A methionine on one helix of a plant glutathione transferase, the target here, sits among leucines and a nearby phenylalanine in a largely nonpolar site. Facing it is a 73-residue minibinder with three helices. Every structure and binding effect described is a computed prediction and may be mistaken.

The target sequence: MSPKTLIWALQPLSFLRLRFCPLPRSPPSKQQQQEKSRSARAGETSPSFAMQPIKVYADRRSQPSRAVIIFCRVNQIDFEEVTVDLFKSQHLTPQFRKINPLGQVPAIVDGRFKLFESHAILRYLASVFPGVADHWYPADLFTRAKIESILDWHHSNLRRGAATLVMHTALAPFLGLTTSPDAVKQAEKLLSQSLERIESVWLKGGAKFLLGSPQPSIADLSLVCEIMQLEILGDDVRDRFLGAHEKILVWMDNVKKATSPHFEEVHELLFQVKARMLSKAAAANQTSEPSTKHKIASKL

The starting binder: GNEALIAELAAILDELEAAMEELGDDDKDPVQIMRFMAHEMRRDPEFLRLLIRRAQKMLDDVLDDIEEARRRQ

This is the structural model for those sequences.
């Protein structure tokens, strides 16, 4: 009985091989795959070491999903996008919960390795795929620590402000939901403070990207995808928050250009949602009372 | 915790969707939007409770409409 057979049974965690057996065997090329198959020549065994594409379980209407998808595309990571339709609660099915027991997108499967939380996913992808340029998640520990600081800050600041505002002001009214004015004011304050912090702390001077970097990191991508969610508010409201922040507008354009055309393509669904919400808002302003029992949804 | 709120909301939304289908209401937008909102706001228990109350009210209203439609038939 060969140890290689046992290793194959455990091989679903191929990232462990890349992380613990580092370096000189980075097989980024197809030619090297062929040579190793011949070297293994234990007979017909396996090209079972050939990596299958990772699966990215995502819904592009959710900003963290867009960040992961764009990252994979721009870095030419071989992946399969598997749609998990949040409108149909596909994230809550038993089948999906075998992948992520928390029922959240995005999530990835790399062989038998399963991971969720978009920032953890971005760190993993940047670390284990050798074609990812260093600037995305720098090996320099001091720069990396600052990137981690931004990513940790994001959750309770930019994301909380932006997501709360979009849900309470753009989406909730179509459901007849009575939202707290204090919650809206708090979200507006948190969003405005977050945008000011990004500009004053991380985009100082003529900075092209966060921390003054000449090239983007996973923090740039994550934060810009979050700010893109403000599109659902409509142009007038979005511009009320972003219009005073010239450095942020330039920075967002820099990130879009650095990830083009993937940024635009992955955001198409968000703009479809935007158009639908604007159409519903226009219809709600023109329609009479929604008392017709077969038409309760027409006001939404 | 929040998982319990999410499970409760999902159950109400499944029932609401089924009731709307029985009534012949083809517009799934309210249910679909609430499912999305629950995912995006999963860390905000006050908002999840708001969604639960709203979804329950909608379900109750649709169930009343079904009962009234049956009386007309």
């Amino acid at each position: 009985m060969s140890p290689k057979t046992l290793i194959w049974a455990l091989q679903p965690l191929s990232f462990l091989r890349l992380r613990f057996c580092p370096l000189p065997r980075s097989p980024p090329s197809k030619q090297q795959q062929q040579e190793k198959s011949r070297s293994a020549r234990a007979g017909e065994t396996s090209p079972s070491f050939a990596m299958q594409p990772i699966k990215v379980y995502a819904d592009r209407r959710s900003q963290p999903s867009r960040a992961v998808i764009i990252f994979c595309r721009v870095n030419q990571i071989d992946f399969e996008e598997v749609t998990v339709d949040l409108f149909k609660s596909q994230h809550l099915t038993p089948q999906f919960r075998k992948i992520n027991p928390l029922g959240q997108v995005p999530a990835i499967v790399d062989g038998r390795f399963k991971l969720f939380e978009s920032h953890a996913i971005l760190r993993y992808l940047a670390s284990v795929f050798p074609g990812v340029a260093d600037h995305w998640y720098p090996a320099d520990l001091f720069t990396r620590a600052k990137i981690e600081s931004i990513l940790d800050w994001h959750h309770s600041n930019l994301r909380r402000g932006a997501a709360t505002l979009v849900m309470h002001t753009a989406l909730a009214p179509f459901l007849g939901l009575t939202t707290s004015p204090d919650a809206v004011k708090q979200a507006e304050k948190l969003l405005s403070q977050s945008l000011e912090r990004i500009e004053s702390v991380w985009l100082k001077g003529g900075a092209k990207f966060l921390l003054g970097s000449p090239q983007p990191s996973i923090a740039d991508l994550s934060l810009v995808c979050e700010i893109m969610q403000l599109e659902i508010l409509g142009d007038d409201v979005r511009d009320r928050f972003l219009g005073a922040h010239e450095k942020i507008l330039v920075w967002m354009d820099n990130v879009k250009k650095a990830t083009s055309p993937h940024f635009e393509e992955v955001h198409e669904l968000l703009f479809q949602v935007k158009a639908r919400m604007l159409s519903k808002a226009a219809a709600a302003n023109q329609t009479s009372e929604p008392s017709t029992k077969h038409k309760i949804a027409s006001k939404l | 915790g929040n998982e319990a709120l999410i499970a409760e909301l999902a159950a109400i939304l499944d029932e609401l969707e089924a009731a709307m289908e029985e009534l012949g209401d083809d517009d799934k937008d309210p249910v679909q939007i609430m499912r999305f909102m629950a995912h995006e706001m999963r860390r905000d228990p006050e908002f999840l409770r708001l969604l639960i109350r709203r979804a329950q009210k909608m379900l109750d209203d649709v169930l009343d409409d079904i009962e009234e439609a049956r009386r007309r038939q």

The binder's second helix lays Phe36, Met37 and Met41 against that methionine, the target's Met167. Each mutant is compared with the template, the best design so far.

What happens when L50W and R72D are made together? The mutant is a far poorer predicted binder, with no reliable bound pose. In the template, Leu50 on the third helix rests against the target's Leu177, while Arg72 makes no lasting contact. Tryptophan may be too bulky, or the charge reversal may disturb the binder, but the two cannot be separated.

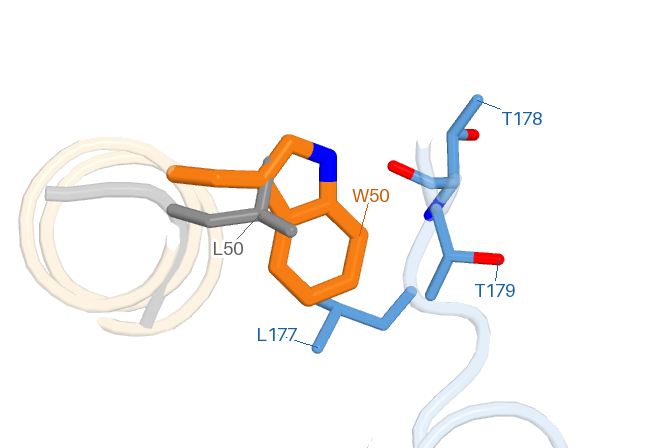
L50W is overlaid on the template's pose near target Leu177, Thr178 and Thr179, with the old side chain gray, the new one orange and target residues blue. Throughout, dashed lines are the polar contacts of just the one model drawn; the text counts only contacts that most of the models share.

How does R35K fare with R54Q? The pair is predicted to destabilize the complex. On the second helix, Lys35 still lies against the target's Phe87, Lys88 and Ser89, but lacks arginine's hydrogen bond to Ser89. On the third, Gln54 keeps the hydrogen bond to the target's Leu175 backbone. The missing Ser89 bond is a plausible cause, though R35K is not tested alone.

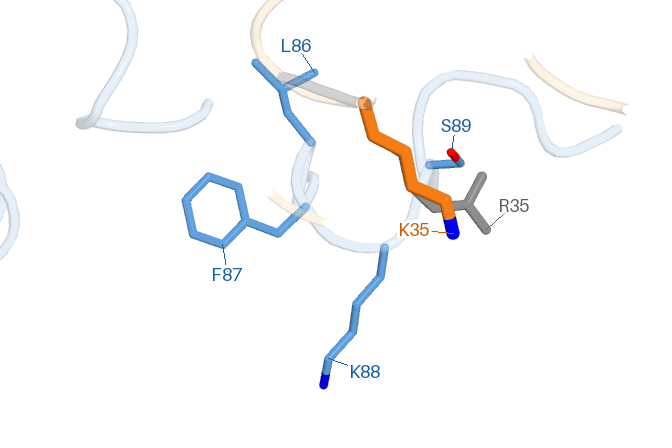
R35K is shown beside target Phe87, Lys88 and Ser89.

What does H39Q do on the second helix? It is predicted to destabilize the complex greatly. Histidine packs against the target's Leu86 and His91 and hydrogen-bonds to its Val105 backbone. Glutamine keeps that packing and reaches the target's Gln104, but loses the bond. A flexible amide probably holds this position less well than a ring bearing a polar group.

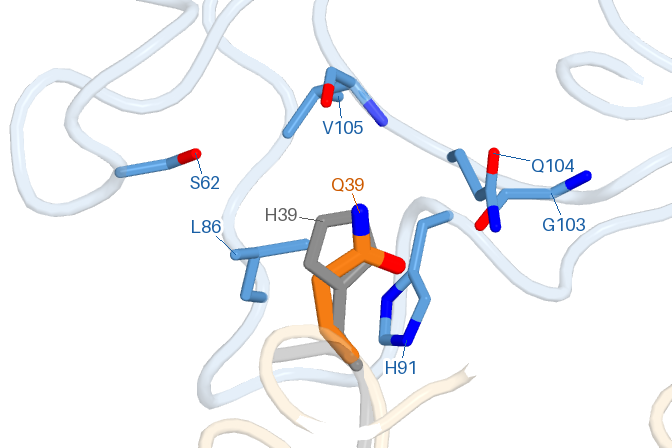
H39Q is shown among target Leu86, His91, Gln104 and Val105.

And H39Y, at the same position? This mutant is a better predicted binder and becomes the template. Tyrosine keeps histidine's packing and the Val105 backbone bond, and adds packing against the target's Gln104 and Val105. Its longer, hydroxyl-tipped ring seems to fill the space more fully. The gain comes although binder Glu40 loses a hydrogen bond to target Ser62, and binder Arg43 a salt bridge to target Glu117.

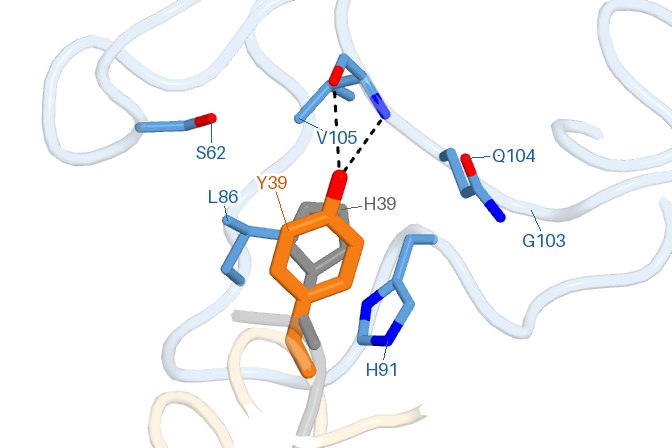
H39Y is shown among target Leu86, His91, Gln104 and Val105.

What follows from L63E on the third helix? Predicted binding is much poorer, and no dependable pose emerges. Leu63 has no persistent contact with the target, so interface contacts do not explain this. The leucine may help hold the binder's helices together, a job ill suited to a charged side chain.

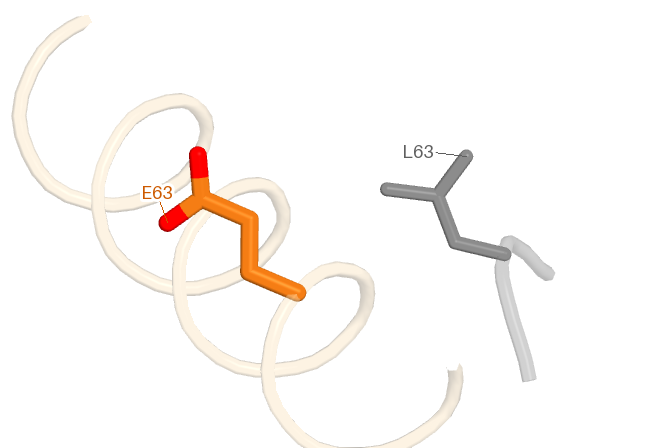
L63E is overlaid on the template's pose, with no target residue near enough to draw.

How do R35Y and R42M behave together? They give a poorer predicted binder. Tyr35 touches the target's Ser89 but gives up arginine's hydrogen bond to it and the packing on Phe87 and Lys88. Met42, in the loop after the second helix, still meets the target's Gln104 but no longer hydrogen-bonds to it. Either could be responsible, although both mutants at position 35 lose the Ser89 bond.

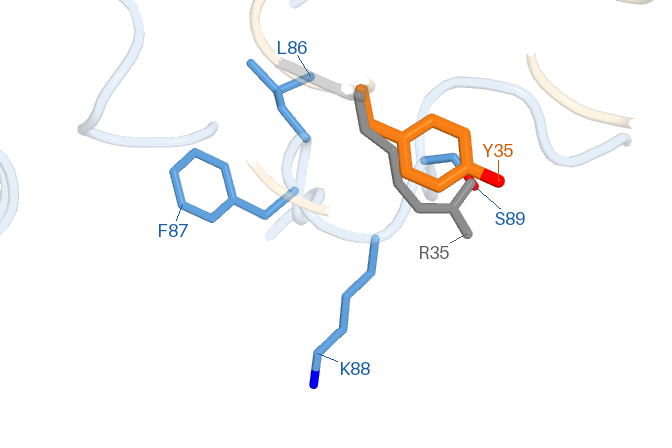
R35Y is shown beside target Phe87, Lys88 and Ser89.

What about R54Q alone? Predicted stability is about the same, so the template stays. Like arginine, glutamine hydrogen-bonds to the target's Leu175 backbone and lies against its Leu177. A backbone bond needs no charge, which may be why either serves. This also casts suspicion on R35K in the earlier pair, though the template was different then.

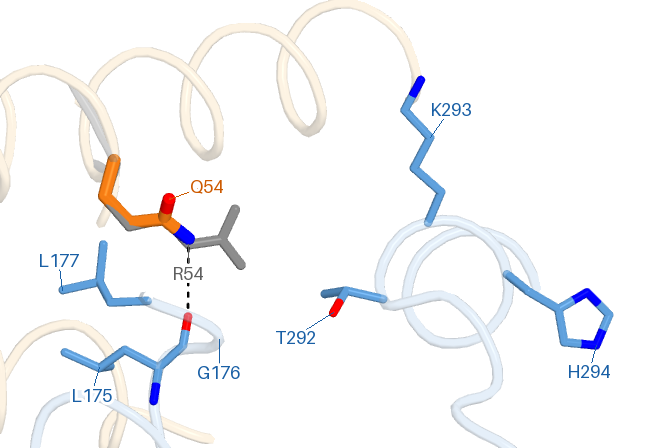
R54Q is shown near target Leu175, Gly176 and Leu177.

What if A7E accompanies R54Q? The mutant is neither a better nor a poorer predicted binder. On the first helix, where Ala7 has no regular partner, Glu7 forms a salt bridge with the target's Arg97, while Gln54 keeps arginine's contacts. Exposed salt bridges often add little, because water competes for both charges.

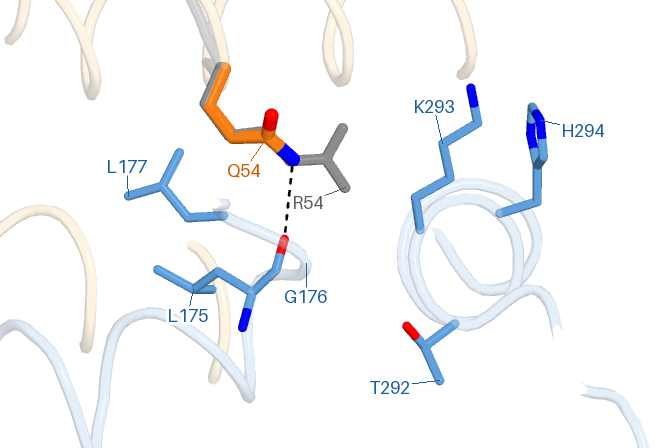
R54Q, from the mutant that also carries A7E, is shown near target Leu175 and Leu177.

How does A7E do by itself? Again, predicted binding is essentially unchanged, and the mutation is not kept. This time Glu7, like alanine, makes no stable contact, suggesting that its bridge to the target's Arg97 is incidental.

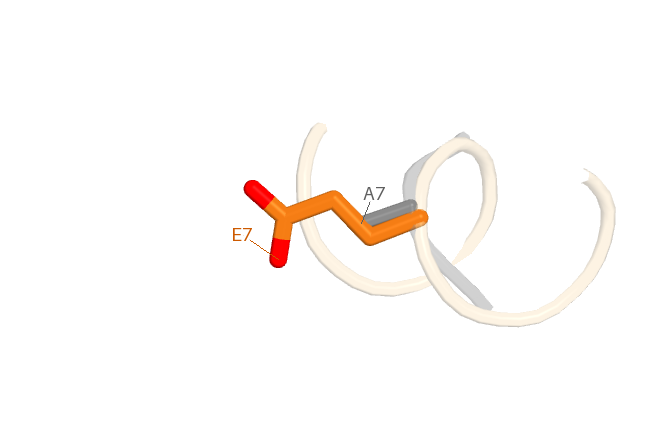
A7E is shown with no target residue within drawing range.

What is the effect of E3Y with L50F? Together they are predicted to destabilize the complex. Tyr3, on the first helix, loses glutamate's salt bridge to the target's Arg97. Phe50 keeps leucine's contact with the target's Leu177 and adds Thr179, while binder Met37 slips off target Ala172. The lost charge or the added bulk could be the cause, since neither mutation is isolated.

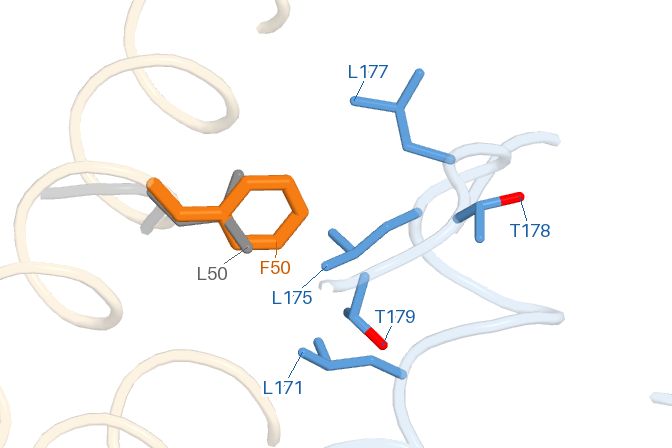
L50F is shown near target Leu175, Leu177 and Thr179.

What comes of M34Q on the second helix? A large destabilization is predicted, with no trustworthy pose for the mutant. In the template, Met34 packs against the target's Leu175. Glutamine is similar in length but polar, so this position probably needs a hydrophobic side chain, whether to cover that leucine or to support the binder's fold.

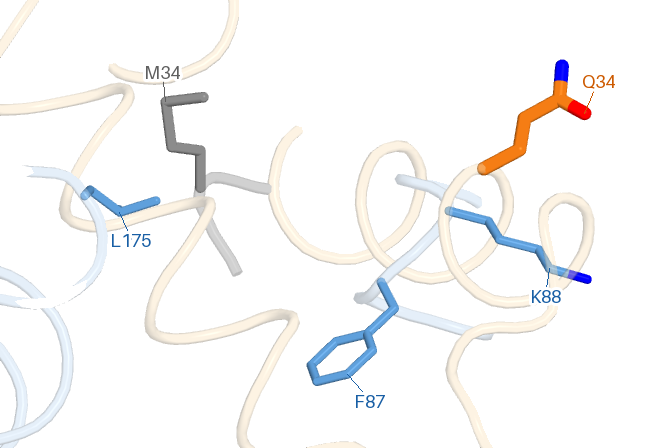
M34Q is overlaid on the template's pose near target Phe87, Lys88 and Leu175.

How does M20K on the first helix compare? It leaves the predicted stability about where it was and is not adopted. Methionine touches Ile296, near the target's C terminus, and lysine has no consistent partner. That peripheral contact appears dispensable.

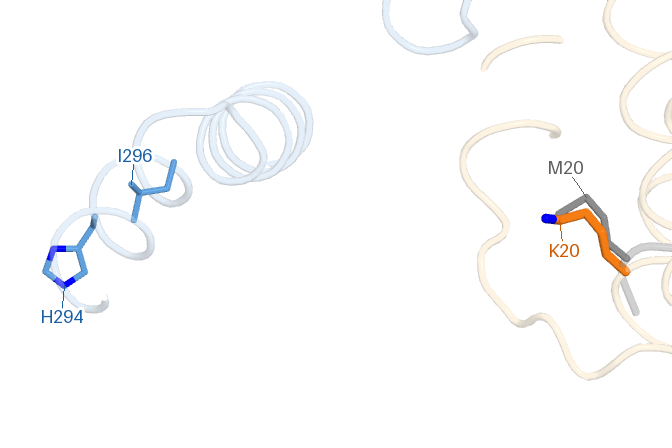
M20K is shown near target His294 and Ile296.

What does I66L do on the third helix? The mutant is predicted to bind about as well as the template, which stays. Neither side chain makes sustained contact with the target, and the swap preserves size and hydrophobicity.

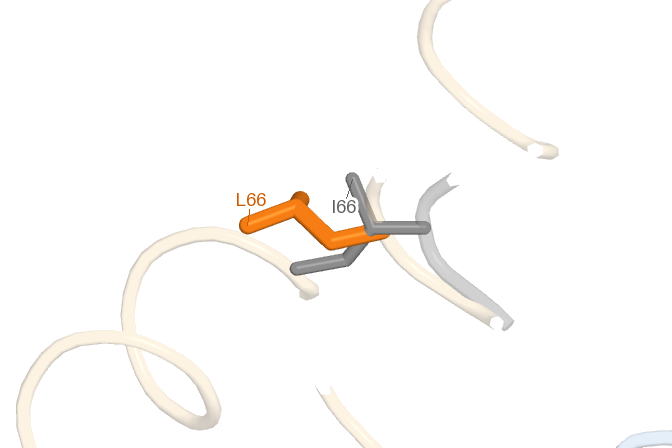
I66L is shown with no target residue close enough to appear.

How does R43G fare alongside R54Q? The combination is predicted to stabilize the complex, and both mutations enter the template. Arg43, in the loop after the second helix, only grazes the target's Gln104, and glycine makes no steady contact. Gln54 keeps the Leu175 backbone bond and Leu177 packing. Since R54Q alone is neutral, R43G is the likelier source, though the contacts do not explain the gain. Glycine may let the loop turn more easily.

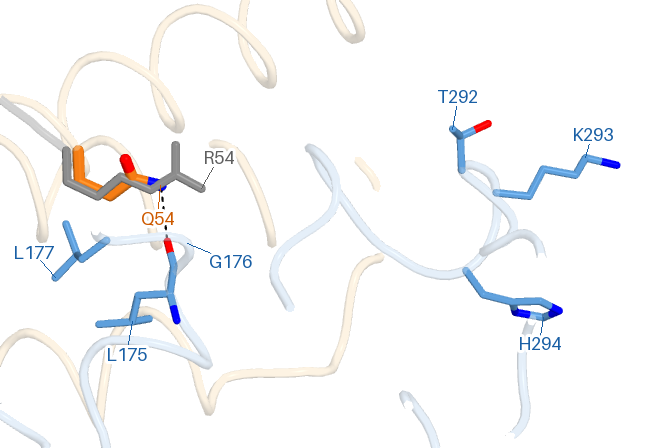
R54Q, from the mutant that also carries R43G, is shown near target Leu175 and Leu177.

What happens with L23I and Y39W? The result is a far poorer predicted binder. Ile23, on the first helix, packs against the target's Ile296, which leucine only brushes. Trp39 still meets the target's Leu86, His91 and Val105, but loses Gln104 and the Val105 backbone bond. H39Q also loses that bond, which points toward Y39W, although L23I may contribute.

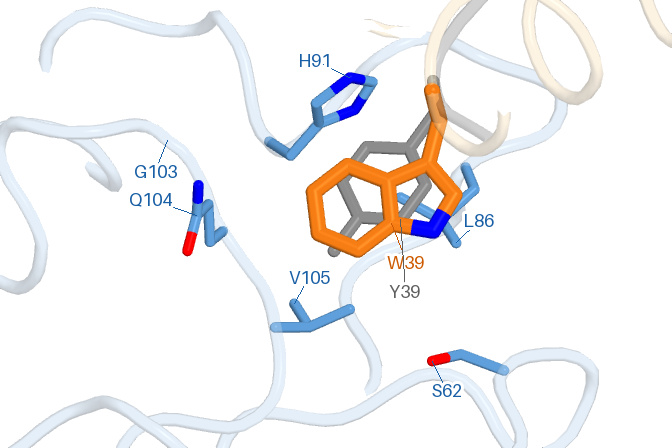
Y39W is shown among target Leu86, His91, Gln104 and Val105.

What does F36V do on the second helix? It is predicted to destabilize the complex severely and is not kept. Phenylalanine spans the target's Arg61, Leu86, Phe87, Met167 and Leu171, whereas valine reaches only Leu86 and Phe87. Binder Tyr39 and Met41 also lose packing, on target Val105 and Thr164 respectively. The short side chain probably leaves a gap at the center of the interface.

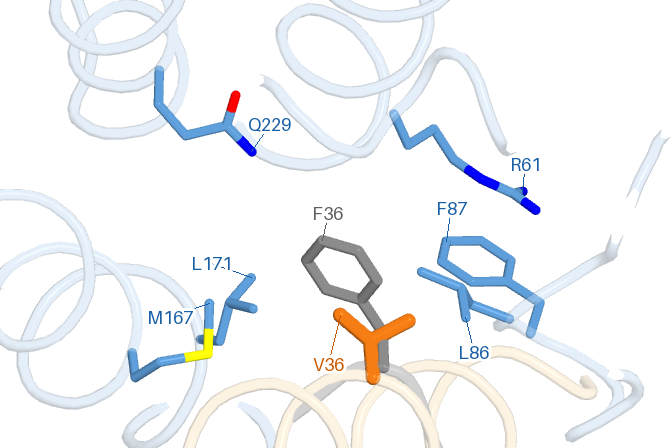
F36V is shown among target Arg61, Leu86, Phe87, Met167 and Leu171.

The best design overall carries H39Y, R43G and R54Q. It is a far better predicted binder than the starting design, and its interface is modelled with confidence.

Its sequence: GNEALIAELAAILDELEAAMEELGDDDKDPVQIMRFMAYEMRGDPEFLRLLIRQAQKMLDDVLDDIEEARRRQ

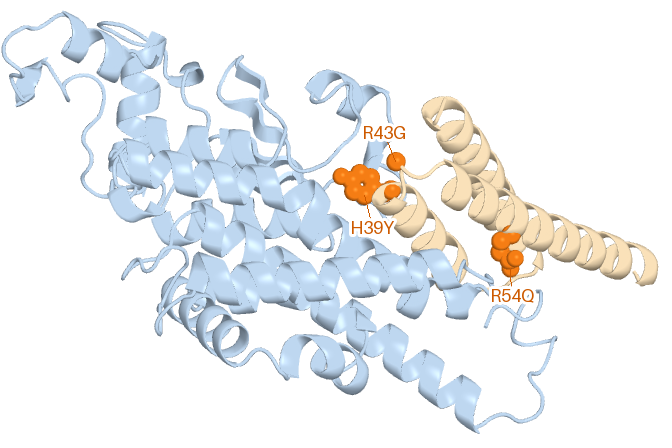
The final complex is shown with the target pale blue, the binder pale orange and the side chains changed from the start as orange spheres.

For this target, the predictions favor an interface carried by the binder's second helix. Position 36 suits a large aromatic ring that reaches from the target's Leu86 and Phe87 to its Met167 and Leu171. Position 39 suits a ring that hydrogen-bonds to the target's Val105 backbone, with tyrosine the best tried. Position 34 favors a hydrophobic side chain against target Leu175, and position 35 probably arginine, bonded to target Ser89. Binder Ile33, Met37 and Met41 complete the nonpolar face but are untested.

Around that core, the predictions accept arginine or glutamine at binder position 54, favor glycine at 43 in combination with Gln54, and are indifferent to the mutations tried at 7, 20 and 66. They argue against shrinking Phe36, making Met34 polar, losing the backbone bond at 39, or placing a charge at Leu63, even though it lies off the interface. Aromatic residues at 50 and the loss of Glu3 or Arg42 are also suspect, but only on the evidence of paired mutations.